The starting design is a minibinder of 69 residues, aimed at an integrase catalytic domain-containing protein from *Sphingopyxis*; the target sequence shown may be just one domain of it. Domains of this family are best known from enzymes that cut and join DNA.

The target: MSRDFKTDTSFVVALDVYARRGQPPILIVVDRGTSDYSIYELGDDMTGEIIAAIEQEIEAAGECPVAIETDNAICFSDDALHAWLEAKGIEHRYRQPAAIVEALIRQHSMNWGAK

The starting design: QRRRRRKFKLGSEDSIEAFFEFIERRFSKAGNPEFAEKVIRALRALESAGLDDELRLAMVLFAAFMRFQ

The two are predicted to dock like this:
């Protein structure tokens, strides 16, 4: 077993959305292979904005991801998103939220904000 | 609306201990050291369980949270 102890060496991105007090939510897109990440502000059309973000990731990478990984948040359950993913041949994988992400979503509304 | 793509790396500060010290300092100065303790405990639990991919994802997501919350 060389260096493949748990890796999917395919192109996979993890998505998560963070709400912010008084500001648009942000979408975090993580390349699971590299741990690089991108940030997008989401407008009122959350599904359309999520699709547009994935399209920008495809353009930047020059290839479609084989899958996106999300938690069970409502913003990732929209039929229009699923239809778009299917048309592109992108699998939608569900992950349990990491414990820290759950703690952030449920316990904290602090505007960490400004830097 | 323009889709602002901002690319980031989990940078050279990605030693787990340096990351924990950063969390502790940020939230202590914000007056919420208890939140930092909860976060660090959760990350250490992933580390202790050998869940390296989950730990790495959690660190990236929390780094993004700290940058833009």

The binder sits on the target in two main ways. Near its start, a short strand (R6 to K9) pairs backbone to backbone with the target's I39 and Y37, while R5 reaches the target's Y40 and E57. Further along, helix 3 lays L57, V60, L61, A64 and F68 over a largely greasy surface that includes the target's I26, I28, V30 and Y37, and F35 on helix 2 meets the target's L104 and H108. Structures and effects alike are computed here, inferred from how a structure prediction model rates each interface, and nothing is measured. Whether any of these designs really binds is unknown.

The first mutant carries F8V + A58L. F8, on the binder's strand, pairs through its backbone with the target's Y37 and rests its ring on Y37 and I39. A58, on helix 3, only brushes the target's A98. F8V + A58L: a much worse binder, by prediction. The model no longer places the binder with any confidence, so there are no new contacts to read. Valine offers less surface than phenylalanine and leucine needs more room than alanine, but the pair can't be split. The parent sequence stays as it was.

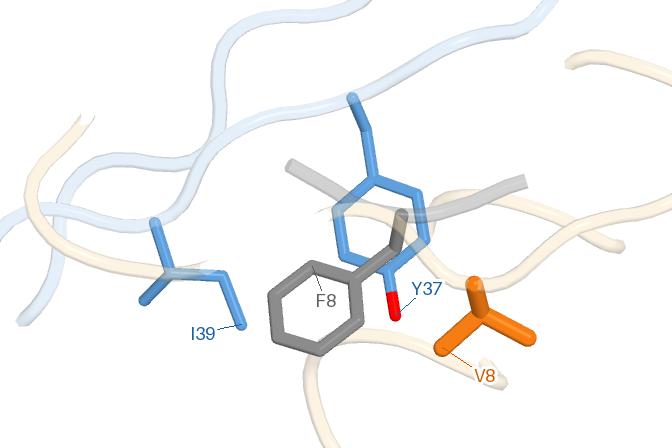
Close-up of F8V, with the old side chain in gray, the new one in orange and the target's Y37 and I39 in blue. In every panel, a dashed line is a polar contact in that particular model; a bond that most other predictions lack is treated as absent in the text.

Next is K7A. K7 is a strand residue whose side chain lies against the target's D36. Introducing K7A into the binder keeps its predicted affinity for the target about the same. A7 hardly reaches D36, but the binder's R5 now leans on that residue, and F27 and N32 pick up the target's H108. The lysine's contact is probably replaceable by its neighbors. The parent sequence is kept.

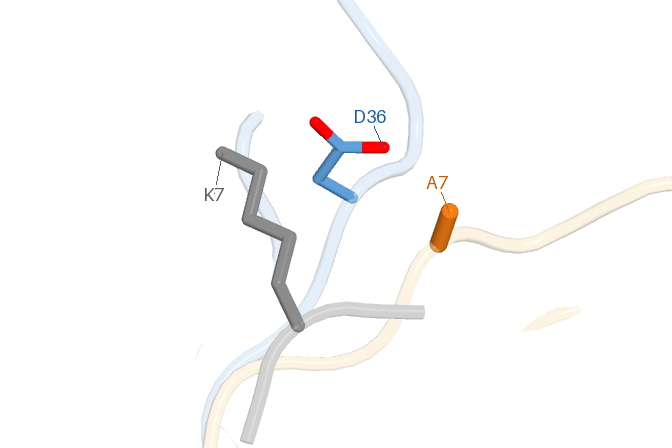
Close-up of K7A, with the old binder laid onto the new pose and the target's D36 drawn.

F62H + R67M changes two helix 3 residues. F62 grazes the target's Y18, and R67 hydrogen-bonds to the target's Y37. Were the binder to take on F62H + R67M, the predicted result would be a large loss of binding. The model finds no placement it trusts. Histidine is more polar than phenylalanine, and methionine can't replace arginine's charge or hydrogen bonds; either could be the cause. The parent sequence doesn't change.

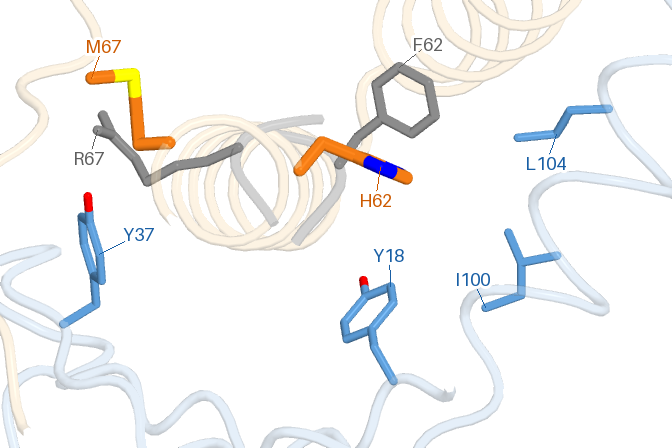
Close-up of F62H and R67M, with the target's Y18, Y37, I100 and L104 drawn.

L57Y + F62L also works on helix 3. L57 nestles among the target's A14, V30, R32 and R95, while F62 has only its light touch on Y18. With L57Y + F62L, the binder is predicted to hold the target less firmly. Yet Y57 keeps all of the old contacts and adds a hydrogen bond to R95, and L62 finds the target's V101 and I105. L61 does lose its backbone hydrogen bond to Y18, but overall the contacts don't explain the drop. The parent sequence stands.

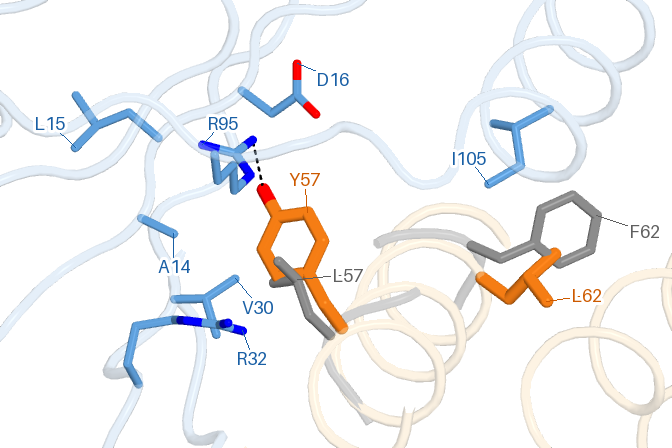
Close-up of L57Y and F62L, with the target's A14, L15, D16, V30, R32, R95 and I105 drawn.

F65Y adds a single hydroxyl group to a helix 3 ring that lies against the target's Y18 and H108. Note re F65Y: predicted to improve affinity for the target. Y65 keeps those contacts, extends to I105 and S109, and hydrogen-bonds to H108 and to the backbone of S109. An aromatic ring with a polar tip plausibly suits a spot that mixes greasy and polar groups. This mutant becomes the parent sequence.

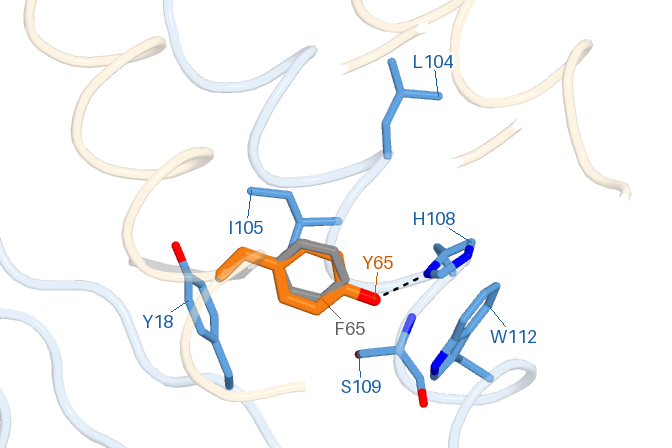
Close-up of F65Y, with the target's Y18, L104, I105, H108, S109 and W112 drawn.

R67H returns to position 67, where the arginine in this parent sequence only skims the target's Y37. Of the two, the parent sequence and the R67H variant, the better predicted binder of the target is the parent sequence. H67 skims Y37 in just the same way. The only other recorded difference is far off, where the binder's Q1 loses a backbone hydrogen bond to the target's Q56. Histidine is shorter and usually carries less positive charge, but the contacts don't settle the reason.

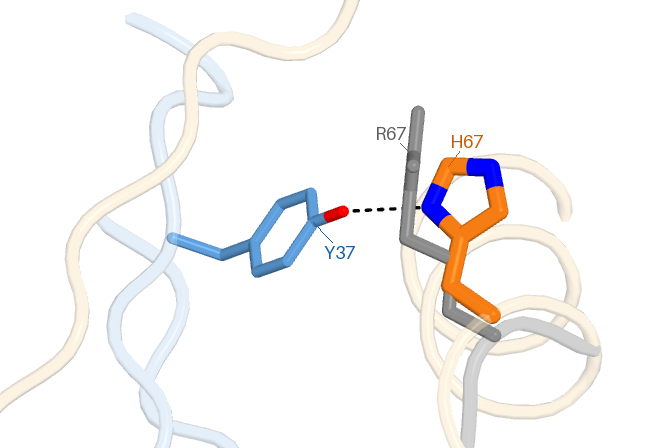
Close-up of R67H, with the target's Y37 drawn.

R3P swaps a busy loop residue. R3 hydrogen-bonds to the target's S38 and Y40, lies against Y40 and forms a salt bridge with E57. R3P: no real change in binding, by prediction. P3 rests on the target's Y40 and E49, and its backbone hydrogen-bonds to Q56. The binder's R2 gains a salt bridge with E59, while R5 loses one with D36. Gains and losses probably offset each other. R3 remains in the parent sequence.

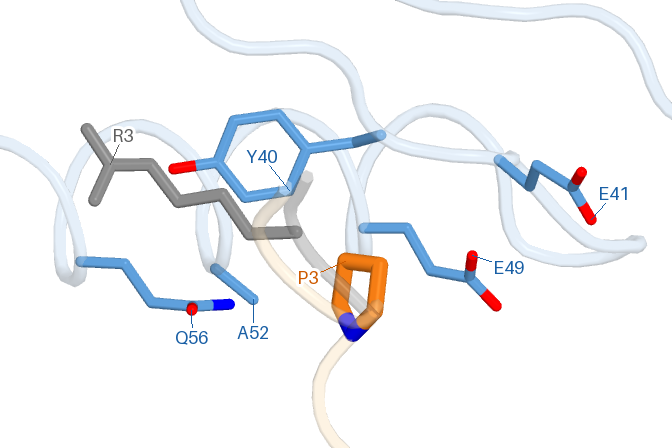
Close-up of R3P, with the old binder laid onto the new pose and the target's Y40, E41, E49, A52 and Q56 drawn.

A64Y puts a large ring on helix 3 where a small alanine sits against the target's I28 and Y37. Introducing A64Y into the binder sharply lowers its predicted affinity for the target. No trustworthy placement comes back. The likely reason is size: alanine already touches the target here, which leaves little room for tyrosine. The parent sequence carries on unchanged.

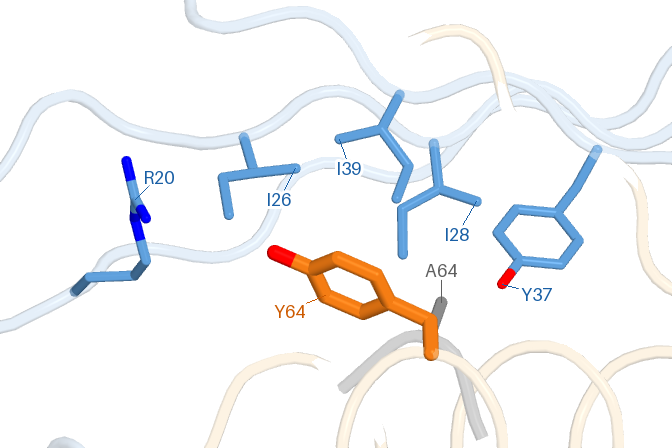
Close-up of A64Y, with the target's R20, I26, I28, Y37 and I39 drawn.

Y65E revisits the tyrosine that touches the target's Y18, I105, H108 and S109, with hydrogen bonds to H108 and to the backbone of S109. Were the binder to take on Y65E, the predicted result would be a large loss of binding. E65 still reaches I105, H108 and S109 and keeps both hydrogen bonds, but it loses Y18, and the whole pose shifts. Those hydrogen bonds don't seem to be enough without the aromatic ring. Y65 stays in the parent sequence.

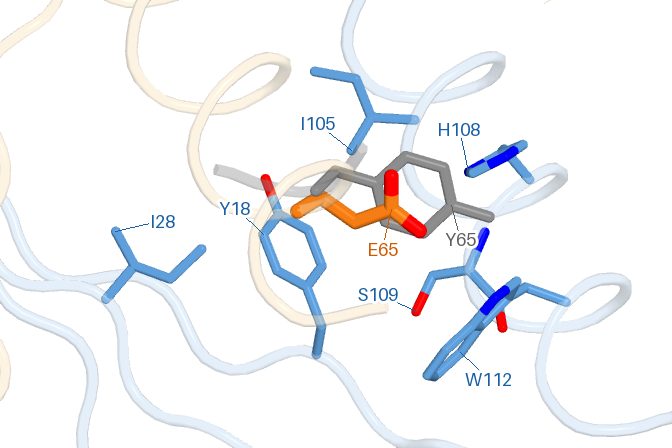
Close-up of Y65E, with the target's Y18, I28, I105, H108, S109 and W112 drawn.

K38L + L61K trades a charge for grease on helix 2 and does the reverse on helix 3. K38 lies along the target's L104. L61 rests on I28 and E102, and its backbone hydrogen-bonds to Y18. With K38L + L61K, the binder is predicted to hold the target far less firmly. The pose can't be placed reliably. A charged lysine beside I28 is a plausible cost, though this pair doesn't isolate it. The parent sequence keeps both old residues.

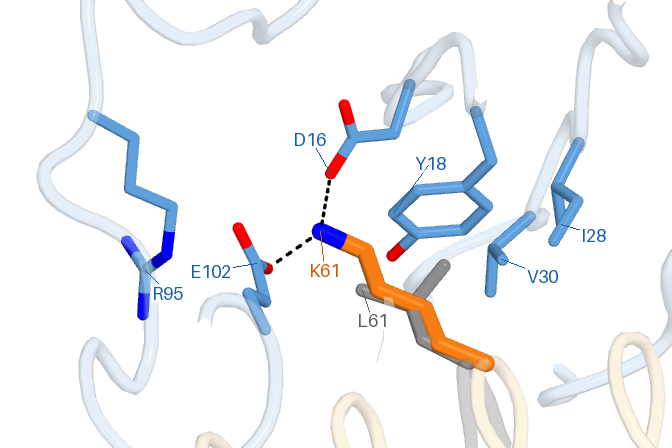
Close-up of L61K, with the target's D16, Y18, I28, V30, R95 and E102 drawn.

R2K is a mild swap in the first loop, one positive side chain for another. R2 lightly touches the target's I39 and Y40. Note re R2K: predicted to weaken affinity for the target. K2 has no lasting contact, and R3 loses its hydrogen bonds to S38 and Y40, although F8 regains its backbone pairing with Y37. Since the charge is the same, charge alone can't be the reason, and the contacts leave it open. The parent sequence is retained.

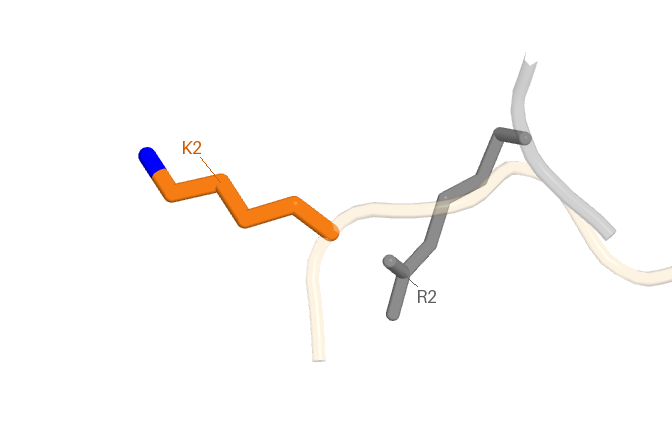
Close-up of R2K, with the old binder laid onto the new pose and no target residue close enough to be drawn.

F8G strips the side chain from a strand residue whose ring sits against the target's S35 and Y37. Of the two, the parent sequence and the F8G variant, the better predicted binder of the target is the variant. G8 pairs through its backbone with Y37, R6 does the same with I39, and R5 gains a hydrogen bond to Y40, at the cost of hydrogen bonds from Q1 and R3. With no bulk at position 8, the strand can probably settle closer to its partner. F8G joins the parent sequence.

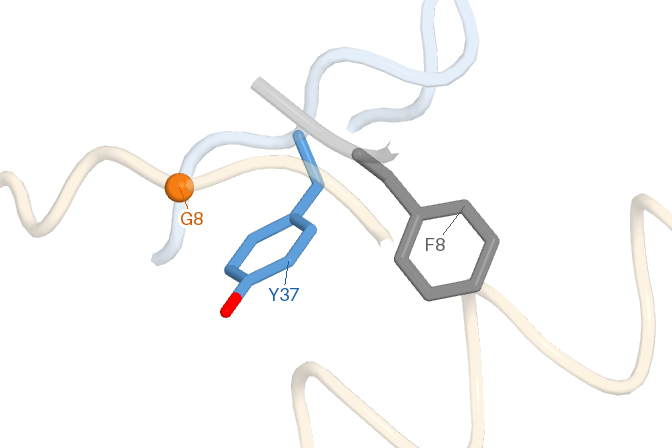
Close-up of F8G, with the old binder laid onto the new pose and the target's Y37 drawn.

R4L + N32Y alters two loops. R4 forms a salt bridge with the target's E41, and N32 just reaches H108. R4L + N32Y: a worse binder, by prediction. L4 moves onto the target's S38 and Y40, and Y32 covers H108 and W112, but R5 loses its salt bridge with E57 and its hydrogen bond to Y40. Lost charge pairing may outweigh the added greasy contact, though which mutation matters more is unclear. The parent sequence is untouched.

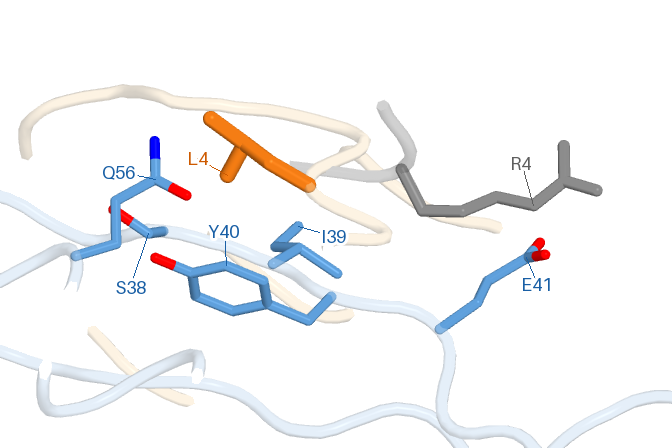
Close-up of R4L, with the target's S38, I39, Y40, E41 and Q56 drawn.

K9Y replaces a strand lysine that forms a salt bridge with the target's D36 and hydrogen-bonds to the backbone of T34. Introducing K9Y into the binder lowers its predicted affinity for the target. Y9 makes only slight contact with Y37, R4 loses its salt bridge with E41, and R6 loses its backbone pairing with I39. An uncharged ring can't replace a positive charge next to an aspartate, which is probably part of the cost. K9 stays in the parent sequence.

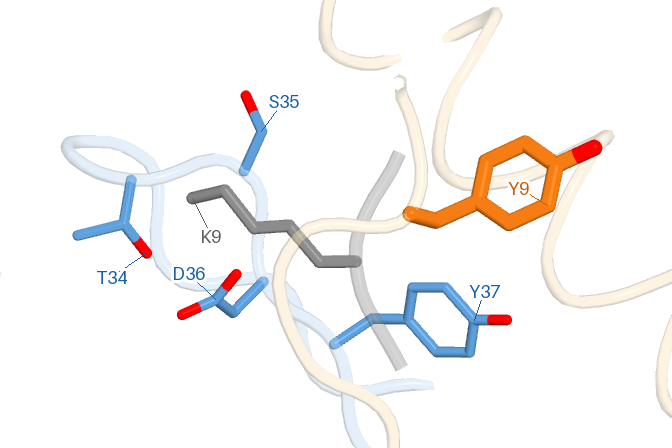
Close-up of K9Y, with the target's T34, S35, D36 and Y37 drawn.

F68R places a charge near the end of helix 3, where F68 lies among the target's R20, I26, I39, E41 and W112. Were the binder to take on F68R, the predicted result would be a large loss of binding. R68 does form a salt bridge with E41, but it also brings its positive charge close to R20 and loses W112. Repulsion from R20, and a charge set among greasy neighbors, likely cost more than the salt bridge returns. The parent sequence holds.

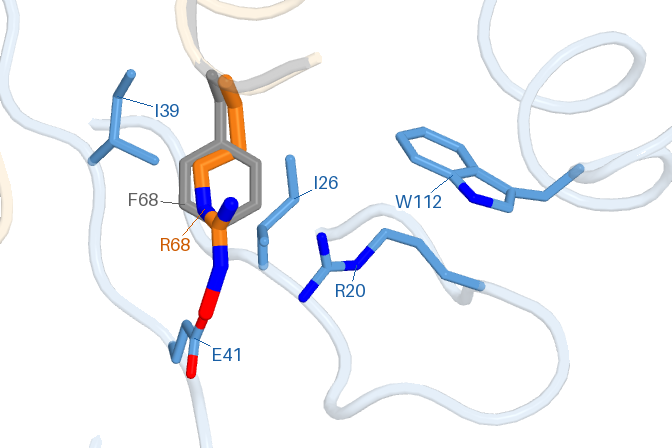
Close-up of F68R, with the target's R20, I26, I39, E41 and W112 drawn.

K7H + F68A pairs a strand mutation with one on helix 3. In this parent sequence K7 scarcely touches the target's Y37 and S38, while F68 has the broad contacts just described. With K7H + F68A, the binder is predicted to hold the target more firmly. H7 settles against D36, and A68 keeps only I39, but its neighbor R67 now covers Y37 and I39. K9 gives up its salt bridge with D36. The smaller residue at 68 may make room for R67, though the two mutations can't be credited separately. Both enter the parent sequence.

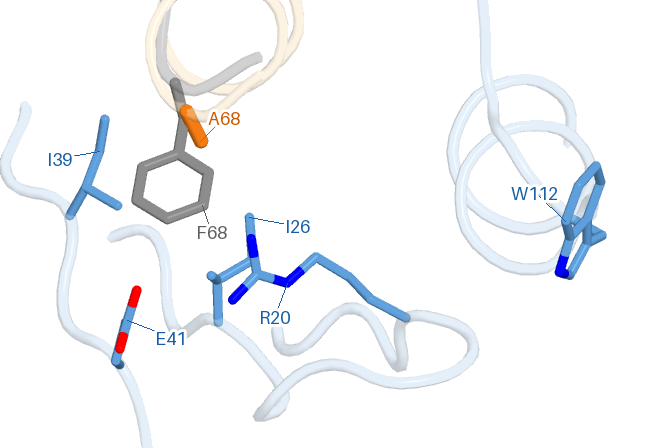
Close-up of F68A, with the target's R20, I26, I39, E41 and W112 drawn.

A63L enlarges a helix 3 alanine that only grazes the target's Y37. Note re A63L: predicted to weaken affinity for the target. L63 does cover Y37, but H7 slips from D36 to S38, and R56 loses its hydrogen bond to S35. The extra bulk probably disturbs better contacts nearby. The parent sequence keeps its alanine.

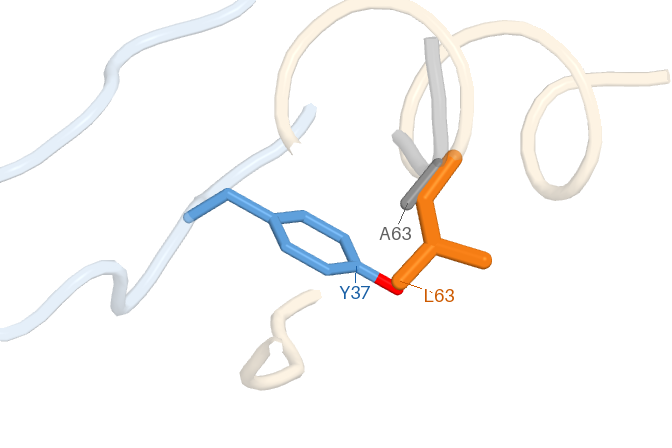
Close-up of A63L, with the target's Y37 drawn.

R3P comes up again, now in a changed setting: R3 in this parent sequence barely reaches the target's Q56. Of the two, the parent sequence and the R3P variant, the better predicted binder of the target is the variant. P3 lies against Y40 and E49, and its backbone hydrogen-bonds to Q56. R2 gains a salt bridge with E59, and H7 a hydrogen bond to D36. Proline's contacts match those in the earlier test, but here the arginine has little to give up, which may explain the different result. R3P is carried forward.

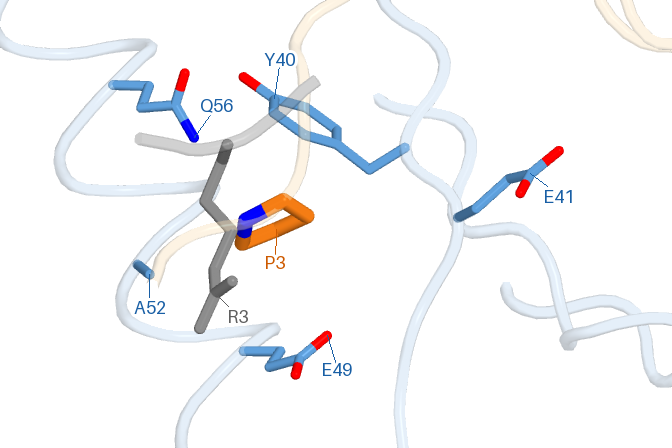
Close-up of R3P, with the target's Y40, E41, E49, A52 and Q56 drawn.

G8L puts a greasy side chain back at position 8, where G8 pairs through its backbone with the target's Y37. G8L: a much worse binder, by prediction. L8 hardly touches S35 and loses that pairing. R5 and R6 form new contacts with D36 and Y37, but P3 loses E49 and its backbone hydrogen bond to Q56. Leucine's bulk probably pushes the strand and the loop before it out of place. The parent sequence keeps its glycine.

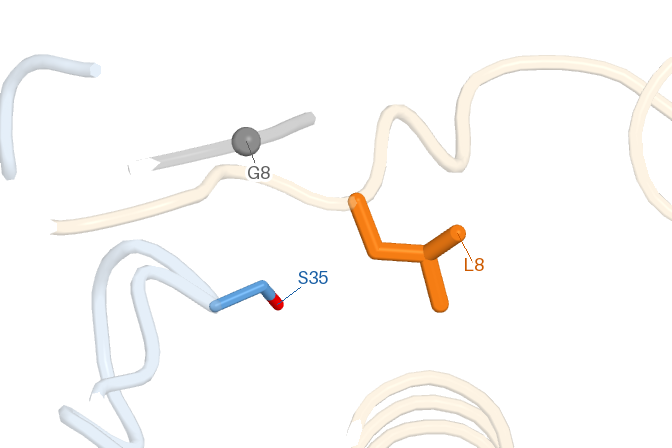
Close-up of G8L, with the old binder laid onto the new pose and the target's S35 drawn.

That leaves the parent sequence with R3P, K7H, F8G, F65Y and F68A as the best design overall, predicted to bind far better than the starting one.

The final design: QRPRRRHGKLGSEDSIEAFFEFIERRFSKAGNPEFAEKVIRALRALESAGLDDELRLAMVLFAAYMRAQ

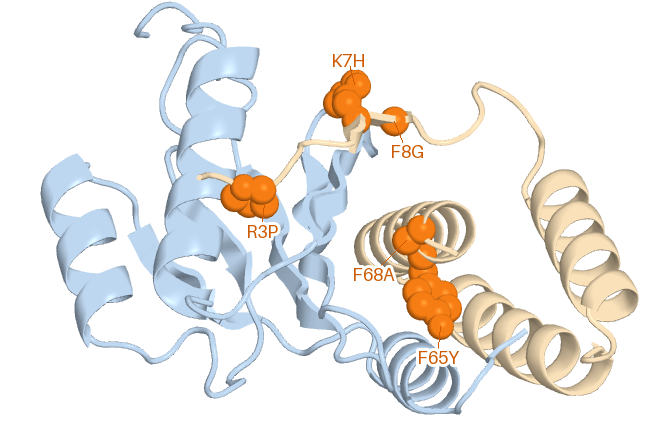
The whole final complex, with the target in pale blue, the binder in pale orange and the side chains that differ from the start as orange spheres.

What does this target want from a binder? The predictions favor a slim strand at its edge. Position 8 does best as glycine, which pairs by backbone with the target's Y37, and leucine there is costly. Around it, positive side chains suit the acidic residues: R2 and R5 face E59 and E57, and K9 lies by D36. Lysine is a poorer choice than arginine at position 2, and tyrosine a poorer one than lysine at 9. H7 also meets D36, though its own share of the gain is unproven. Proline at position 3 helps only when the arginine it replaces is doing little.

On helix 3, L57, V60 and L61 supply the greasy contact with the target's I28 and V30. Positions 63 and 64 favor alanine, since larger side chains there are predicted to hurt. Position 65 wants an aromatic ring, best with tyrosine's hydroxyl to reach H108 and S109, and not an acid. Arginine is a poor fit at 68, near the target's R20; alanine is accepted there, but it was tested only alongside K7H. Arginine is favored over histidine at 67. On helix 2, F35, V39, A42 and L43 offer greasy contact to the target's I100, V101 and L104.

The broader lesson is that adding contact isn't enough. Several mutants gain contacts and are still predicted to bind less well, so a new side chain has to fit without disturbing its neighbors.